A binder at this site had to cover a largely helical surface where leucine, methionine and tyrosine lay among charged and polar side chains, which are costly to bury without partners. The target was a chemotaxis phosphatase CheX-like domain-containing protein from Eubacteriales, possibly a single domain of it, and the binder was a nanobody. All structures, and every verdict on whether a change helped or hurt binding, came from computation rather than measurement.

Target: MEMDMVSKAFEQAFVSVSQKLLGLQLQRRKQDNGIFLQQPVRQIMICTSGYLRMEIICDMPESMVLQIVSKMYGGGLPPDEQIPLYIKEYINIVCGHGVSSLNNTLKKVSRLSVPFYQSEIRHEDVMKEQMDVIFDTEIGTMQVELHYSGVE

Starting nanobody: EVQLQASGGGFVQPGGSLRLSCAASGSLSSFIRVGWFRQAPGKEREFVSAIHTGGINYSYYADSVKGRFTISRDNSKNTVYLQMNSLRAEDTATYYCAPPKGSGGLDDYGYWGQGTQVTVSS

Predicted complex (target, then binder):
């Protein structure tokens, strides 16, 4: 039950923020049998602390990362070493709205960590539950893994 | 390397307004965002507001300033502004603007130039 509320909050955040910020339309896939992400796939993780203790892992094809980054940058691409900065910022904005929505709904405070990209990712806790949210978009398919370790 | 310089502080009565400026020595678009922070004597530095300076129109505000402060930018002048309205004594602090240090949360900002003093007193 709580995971359904959580997944809906992040689904709504991804959909609404992506549209408003980038003009990118995300549709949550109802069936995820046979999910295949175009290689190579890039990972961005952000964590919550406080009331909800979660790891949120976003799996995106590299081609999708670059297109999102290009929109964040204003056309073209920044220098290669700056690409992680822009994709992390996108995840930070989306997940910030998701956590804010959950804080308002649950009347409990959870906070976001900084985002981590690829080899920066470290897993601190044993996760108890996992729920995946799959989005189909005009620039590809991405997955959001919601890993839950507990409540405060 | 593009430098950021804060200015526009001063003395103001409670309920008053001030506009701070953060001038860049080069193109604002060389940063993903620019943030404002403040520090009162004896307190930790705290986040105030930030604005994206690249291709998206997005701004952040600390809860303590939402509805009273407005962040904006003018790329033609390479300047970020912080309009502070309905000022309170608790807004008294030295205000700094800074670019991001790397990627991460709102309080992950790099080097801090000289600040500008804002004093709210009757």
């Amino acid at each position: 039950m709580e995971m359904d509320m959580v997944s809906k909050a992040f689904e709504q955040a991804f959909v609404s923020v992506s549209q408003k910020l980038l003009g990118l339309q995300l549709q949550r896939r109802k069936q995820d049998n046979g999910i295949f992400l175009q290689q190579p796939v890039r990972q961005i993780m952000i964590c919550t602390s406080g009331y909800l203790r979660m790891e949120i892992i976003c799996d995106m094809p590299e081609s999708m990362v670059l297109q999102i980054v290009s929109k964040m940058y204003g056309g073209g691409l920044p220098p290669d070493e700056q690409i992680p900065l822009y994709i992390k910022e996108y995840i930070n904005i989306v997940c910030g709205h998701g956590v804010s929505s959950l804080n308002n709904t649950l009347k409990k405070v959870s906070r976001l960590s900084v985002p981590f990209y690829q080899s920066e990712i470290r897993h601190e806790d044993v996760m108890k539950e996992q729920m995946d949210v799959i989005f189909d978009t005009e620039i590809g398919t991405m997955q959001v893994e919601l890993h839950y370790s507990g409540v405060e | 390397e593009v430098q950021l310089q804060a200015s526009g502080g001063g003395f103001v009565q409670p309920g008053g307004s001030l506009r701070l400026s953060c001038a860049a020595s080069g193109s604002l678009s060389s940063f993903i965002r620019v943030g404002w922070f403040r520090q009162a004597p004896g307190k930790e530095r705290e986040f105030v507001s930030a604005i994206h300076t690249g291709g998206i129109n997005y701004s952040y505000y600390a809860d303590s300033v939402k509805g009273r402060f407005t962040i904006s930018r003018d790329n033609s002048k390479n300047t970020v502004y912080l309009q502070m309205n309905s000022l309170r004594a608790e807004d008294t602090a030295t205000y700094y603007c800074a670019p991001p240090k790397g990627s991460g949360g709102l309080d992950d900002y790099g080097y801090w130039g000289q600040g500008t003093q804002v004093t709210v007193s009757s």

Numbering is sequential along each chain, not by an antibody scheme. At the start, the binder's I32, R33, H52 and Y60 gathered around the target's L85, Y86, E89 and I93. CDR2 residues G55, I56 and Y58 met the target's L21, M72, I93 and H97, while S103 in CDR3 reached its L85 and K88. Each variant was built on the baseline, the best design so far, and its changes were kept only if it did better.

I32M improved predicted binding and became the baseline. Like isoleucine, the CDR1 methionine lay against the target's L85, Y86 and E89. With the partners unchanged, the gain may have come from a flexible, unbranched chain settling more comfortably against the helix.

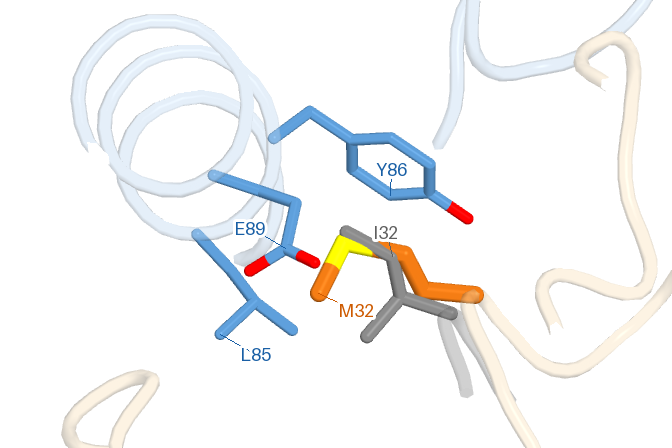
I32M beside the target's L85, Y86 and E89, with the old side chain gray, the new one orange and target residues blue. The close-ups each come from a single predicted structure, whose polar contacts are dashed; a bond that most other predictions lack is treated as absent in the text.

With I56Y, the modelled interface deteriorated sharply. Isoleucine had rested on the target's L21 and M72, whereas the tyrosine variant could not be placed reliably. The ring may have been too bulky for this hydrophobic spot.

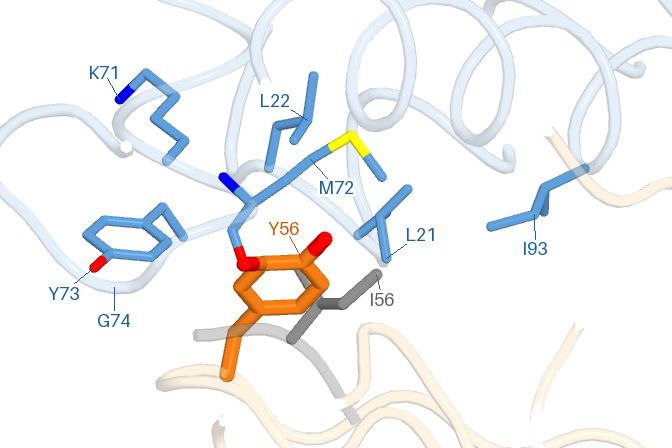
I56Y near the target's L21, M72 and I93.

Y58Q greatly reduced predicted binding. Tyrosine had covered the target's L21 and I93 and hydrogen-bonded to its H97. Glutamine kept only L21, and the binder's Y60 also lost its hydrogen bond to the target's E89. An amide apparently could not replace a broad ring with a polar tip.

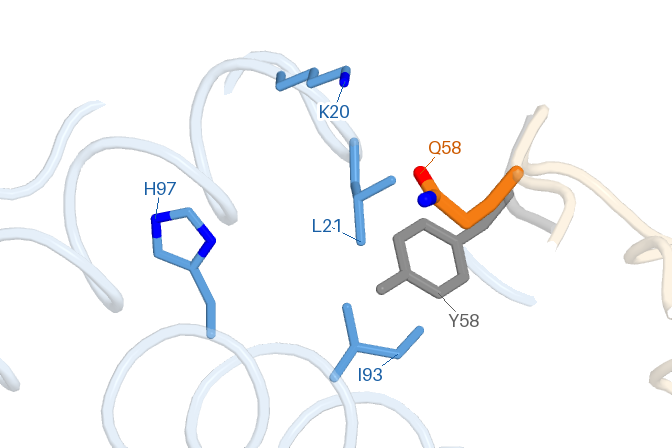
Y58Q with the target's K20, L21, I93 and H97.

I56A was expected to hurt considerably. Alanine still touched the target's L21, but traded packing on M72 for a backbone hydrogen bond to it. Since tyrosine had also fared badly, the position seemed to need a close match in size and shape.

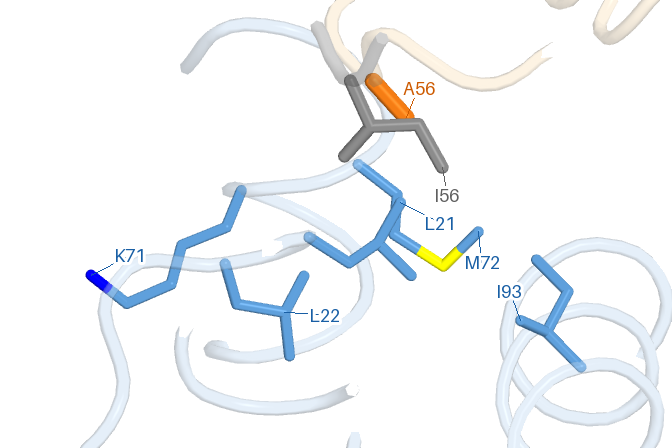
I56A near the target's L21, M72 and I93.

For N57E, predicted binding fell steeply. Asparagine had only grazed the target's L21, and glutamate made no lasting contact. Nearby, the backbone bond to the target's M72 moved from G55 to I56, G54 bonded to the target's Y86, and R33 gained packing on its E89. The shift suggested a disturbed CDR2, though these contacts did not explain so large a loss.

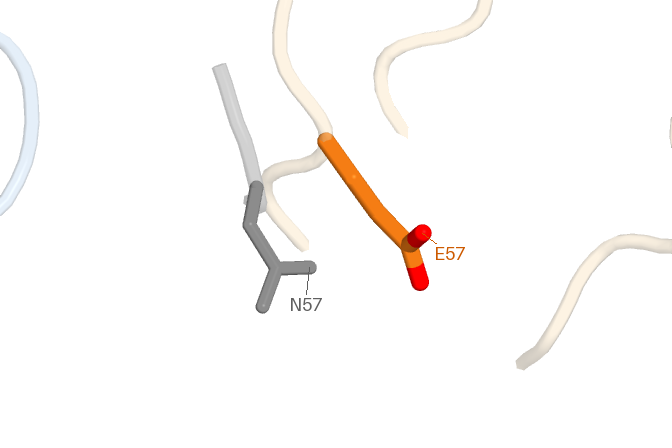
N57E, with no target residue close enough to be drawn.

S29G+R33K+P100S improved the modelled interface, and all three changes entered the baseline. Lysine preserved arginine's salt bridge to the target's E89, position 29 still only brushed its Y73, and position 100 stayed out of steady contact. The binder's S103 gained packing against the target's E89. Altered loop flexibility may have contributed, but no single change could be credited.

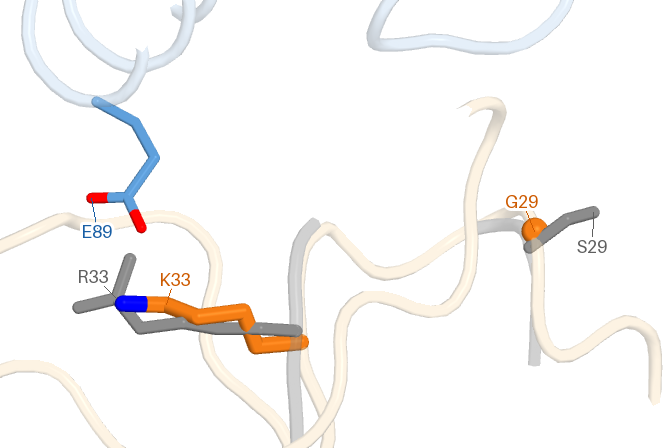
R33K and S29G, with the target's E89.

M32I, restoring the original residue, strongly reduced predicted binding. Isoleucine held the target's L85 and Y86 but lost E89, against which the binder's K33 now packed. Methionine was thus preferred in this background too, plausibly for its longer reach.

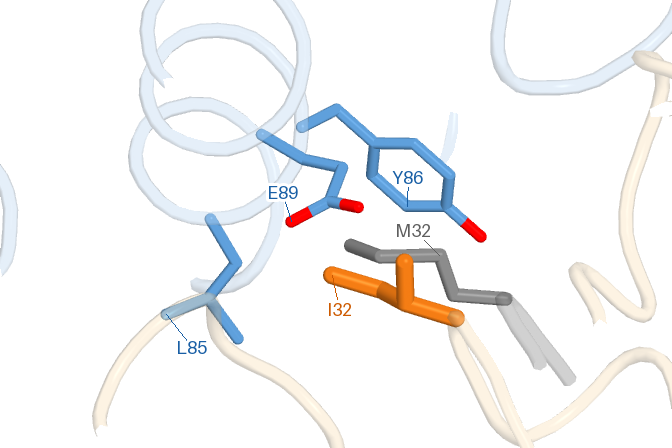
M32I beside the target's L85, Y86 and E89.

H52R made the modelled interface much worse. Histidine in CDR2 had both packed against and hydrogen-bonded to the target's E89; with arginine, no dependable binding arrangement emerged. Although a positive charge suits glutamate in principle, the compact ring probably fitted where a long side chain could not.

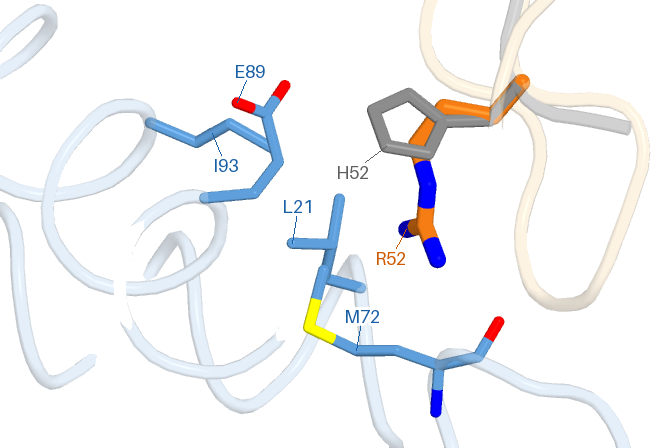
H52R laid onto the earlier design's pose, with the target's L21, M72, E89 and I93.

M32W was expected to hurt badly. Tryptophan kept methionine's partners, the target's L85, Y86 and E89, but CDR2 shifted. G55 lost its backbone bond to the target's M72, I56 and Y58 both left its L21, and I56 met its Y86 instead. The large ring seemed to be accommodated at the neighbouring loop's expense.

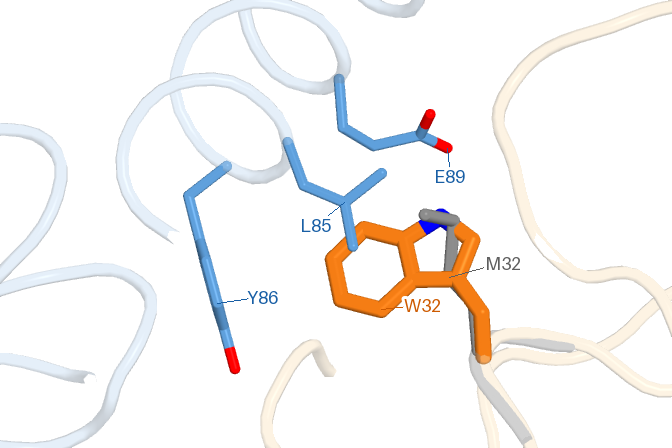
M32W with the target's L85, Y86 and E89, the old binder laid onto the new pose.

Predicted binding dropped heavily with Y58N. The short asparagine scarcely reached the target's L21 and I93 and lacked tyrosine's hydrogen bond to H97. G55 gained a backbone bond to the target's Y73, while S103 lost packing on its E89. As with glutamine, the missing ring and its reach were the likely problem.

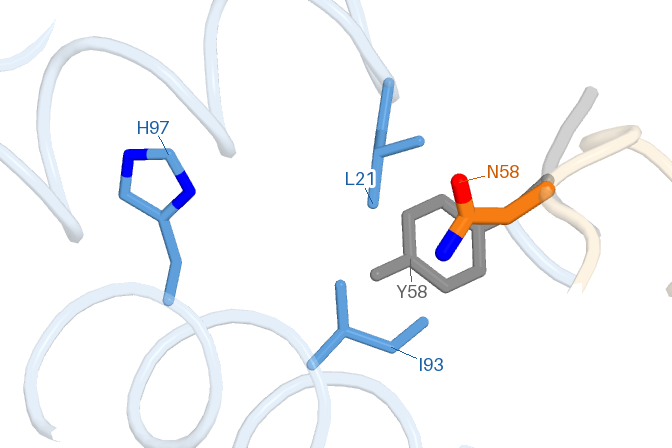
Y58N with the target's L21, I93 and H97.

I56F caused a large deterioration in the modelled interface. Phenylalanine retained the target's L21 and M72 and added I93, so lost contacts were not the explanation. Taken with tyrosine and alanine, the result suggested that isoleucine's shape mattered more than added hydrophobic area.

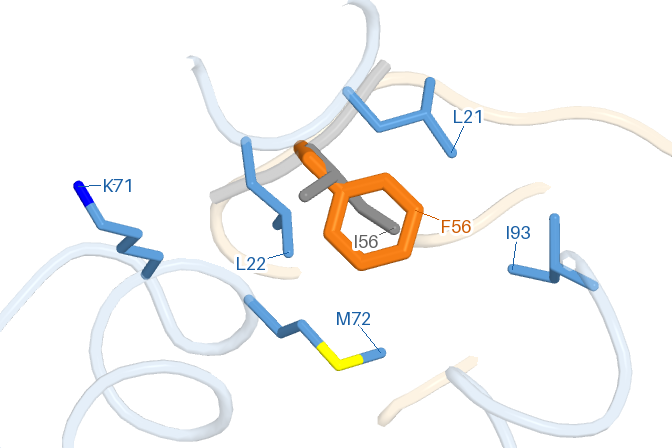
I56F near the target's L21, M72 and I93.

G29E+G55P+S103G reduced predicted binding. Glutamate lost the faint touch on the target's Y73. Proline, which has no backbone NH, gave up glycine's hydrogen bond to the target's M72 and lay against M72, Y73 and G74. Glycine at 103 replaced packing on the target's E89 with glancing contacts. Any of these could have contributed.

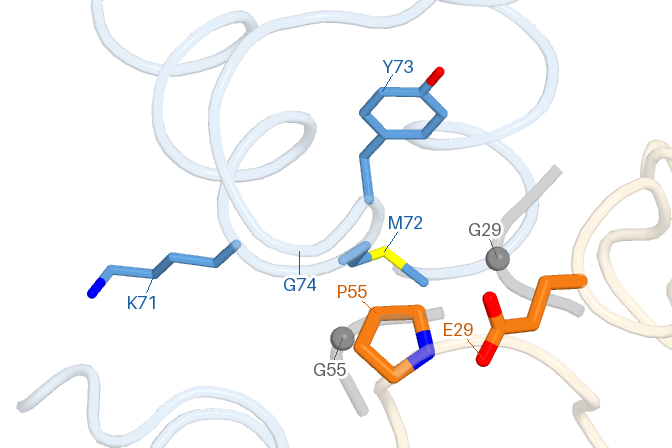
G55P and G29E, with the target's K71, M72, Y73 and G74.

With M32Y, predicted binding was far lower. Methionine's packing on the target's L85, Y86 and E89 gave way to a complex too uncertain to interpret. As with tryptophan, a rigid ring appeared to suit this position poorly.

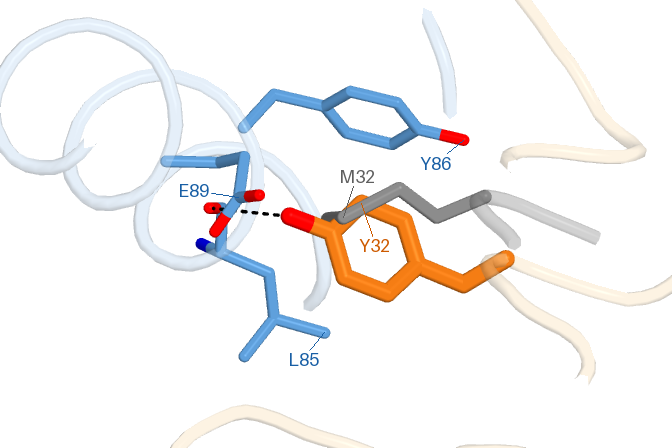
M32Y beside the target's L85, Y86 and E89.

M32I+H52F+N57G was expected to hurt severely. No reliable pose remained to compare with the baseline's contacts around the target's L85, Y86, E89 and L21. Phenylalanine could not supply histidine's hydrogen bond to E89, but M32I had already been harmful alone, so the effects of the other changes were unresolved.

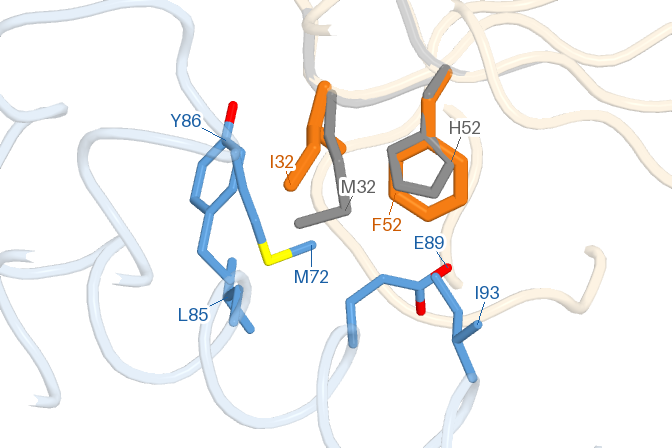
M32I and H52F laid onto the earlier design's pose, with the target's M72, L85, Y86, E89 and I93.

K101Y improved predicted binding and was carried forward. Lysine in CDR3 had packed on the target's Q82, and tyrosine extended this to L85, plausibly because a ring covers leucine better. The binder's M32 also gained a backbone hydrogen bond to the target's Y86, and Y60 a hydrogen bond to its N92. S103 moved off the target's E89 to lie against N92 and P115.

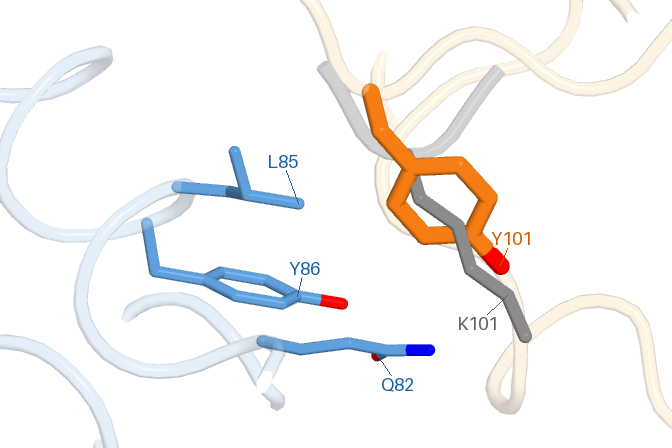
K101Y with the target's Q82, L85 and Y86.

The modelled interface deteriorated greatly with G29D+N57V+S103N. Positions 29 and 57 still only skimmed the target's Y73 and L21, respectively. Asparagine at 103 exchanged serine's packing on the target's N92 and P115 for marginal contacts, and the new hydrogen bonds from M32 and Y60 disappeared. CDR3 may have been unseated, but the changes were not tested separately.

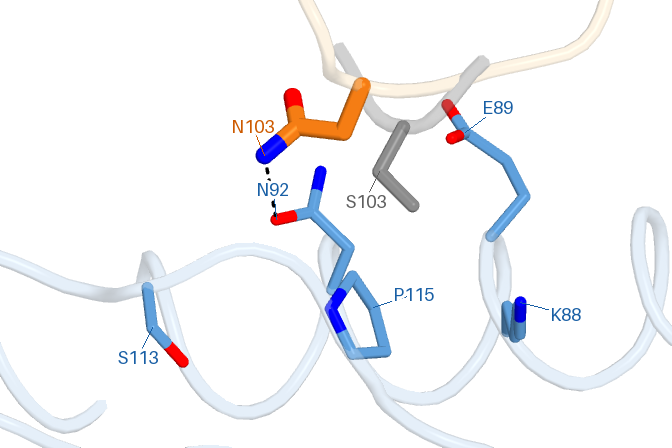
S103N with the target's K88, E89, N92, S113 and P115.

Y58E sharply reduced predicted binding. Glutamate formed a salt bridge with the target's K20 and kept L21, but lost I93 and H97, while the binder's Y60 lost its bond to the target's N92. The ion pair apparently could not repay the loss of tyrosine's packing and hydrogen bond.

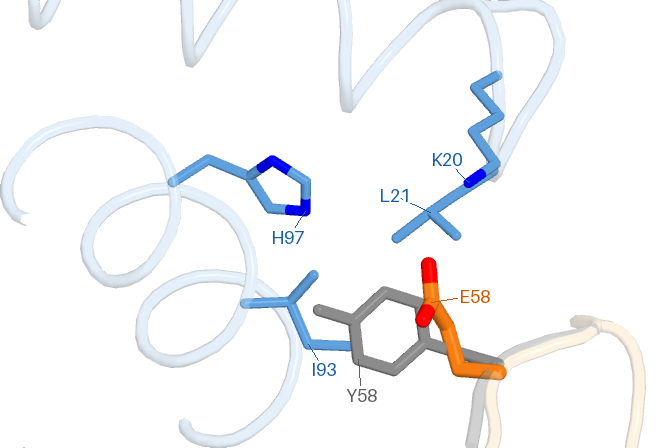
Y58E with the target's K20, L21, I93 and H97.

The best design overall carried S29G+I32M+R33K+P100S+K101Y. Its predicted binding was far better than that of the start, and its interface was modelled with confidence.

Final nanobody: EVQLQASGGGFVQPGGSLRLSCAASGSLGSFMKVGWFRQAPGKEREFVSAIHTGGINYSYYADSVKGRFTISRDNSKNTVYLQMNSLRAEDTATYYCAPSYGSGGLDDYGYWGQGTQVTVSS

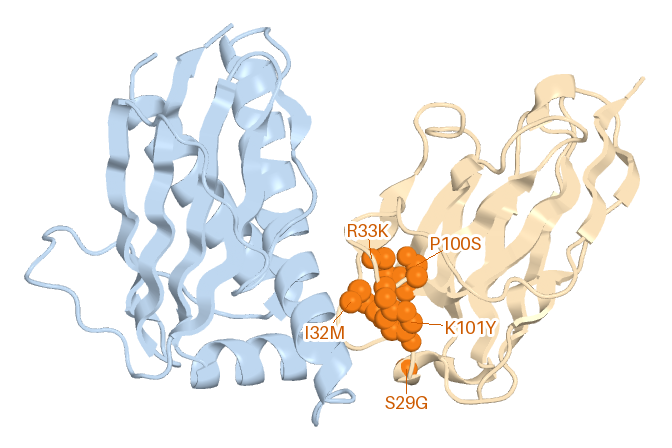
The final complex, with the target pale blue, the binder pale orange and side chains that differ from the start as orange spheres.

The predictions favored a binder that surrounded the target's E89 with polar partners: a salt bridge from K33 and hydrogen bonds from H52, Y60 and the backbone of G104. Around that centre they favored flexible methionine at 32 against the target's L85 and Y86, medium-sized isoleucine at 56 against its L21 and M72, tyrosine at 58 spanning its L21, I93 and H97, and tyrosine at 101 over its Q82 and L85. G55 and S103 supplied a backbone bond and close packing, although they were replaced only alongside other changes.

The predictions disfavored aromatic rings at 32 and 56, alanine at 56, amides or an acid at 58, arginine at 52 and glutamate at 57. An extra contact or salt bridge was not enough to improve modelled binding when the existing fit appeared to suffer.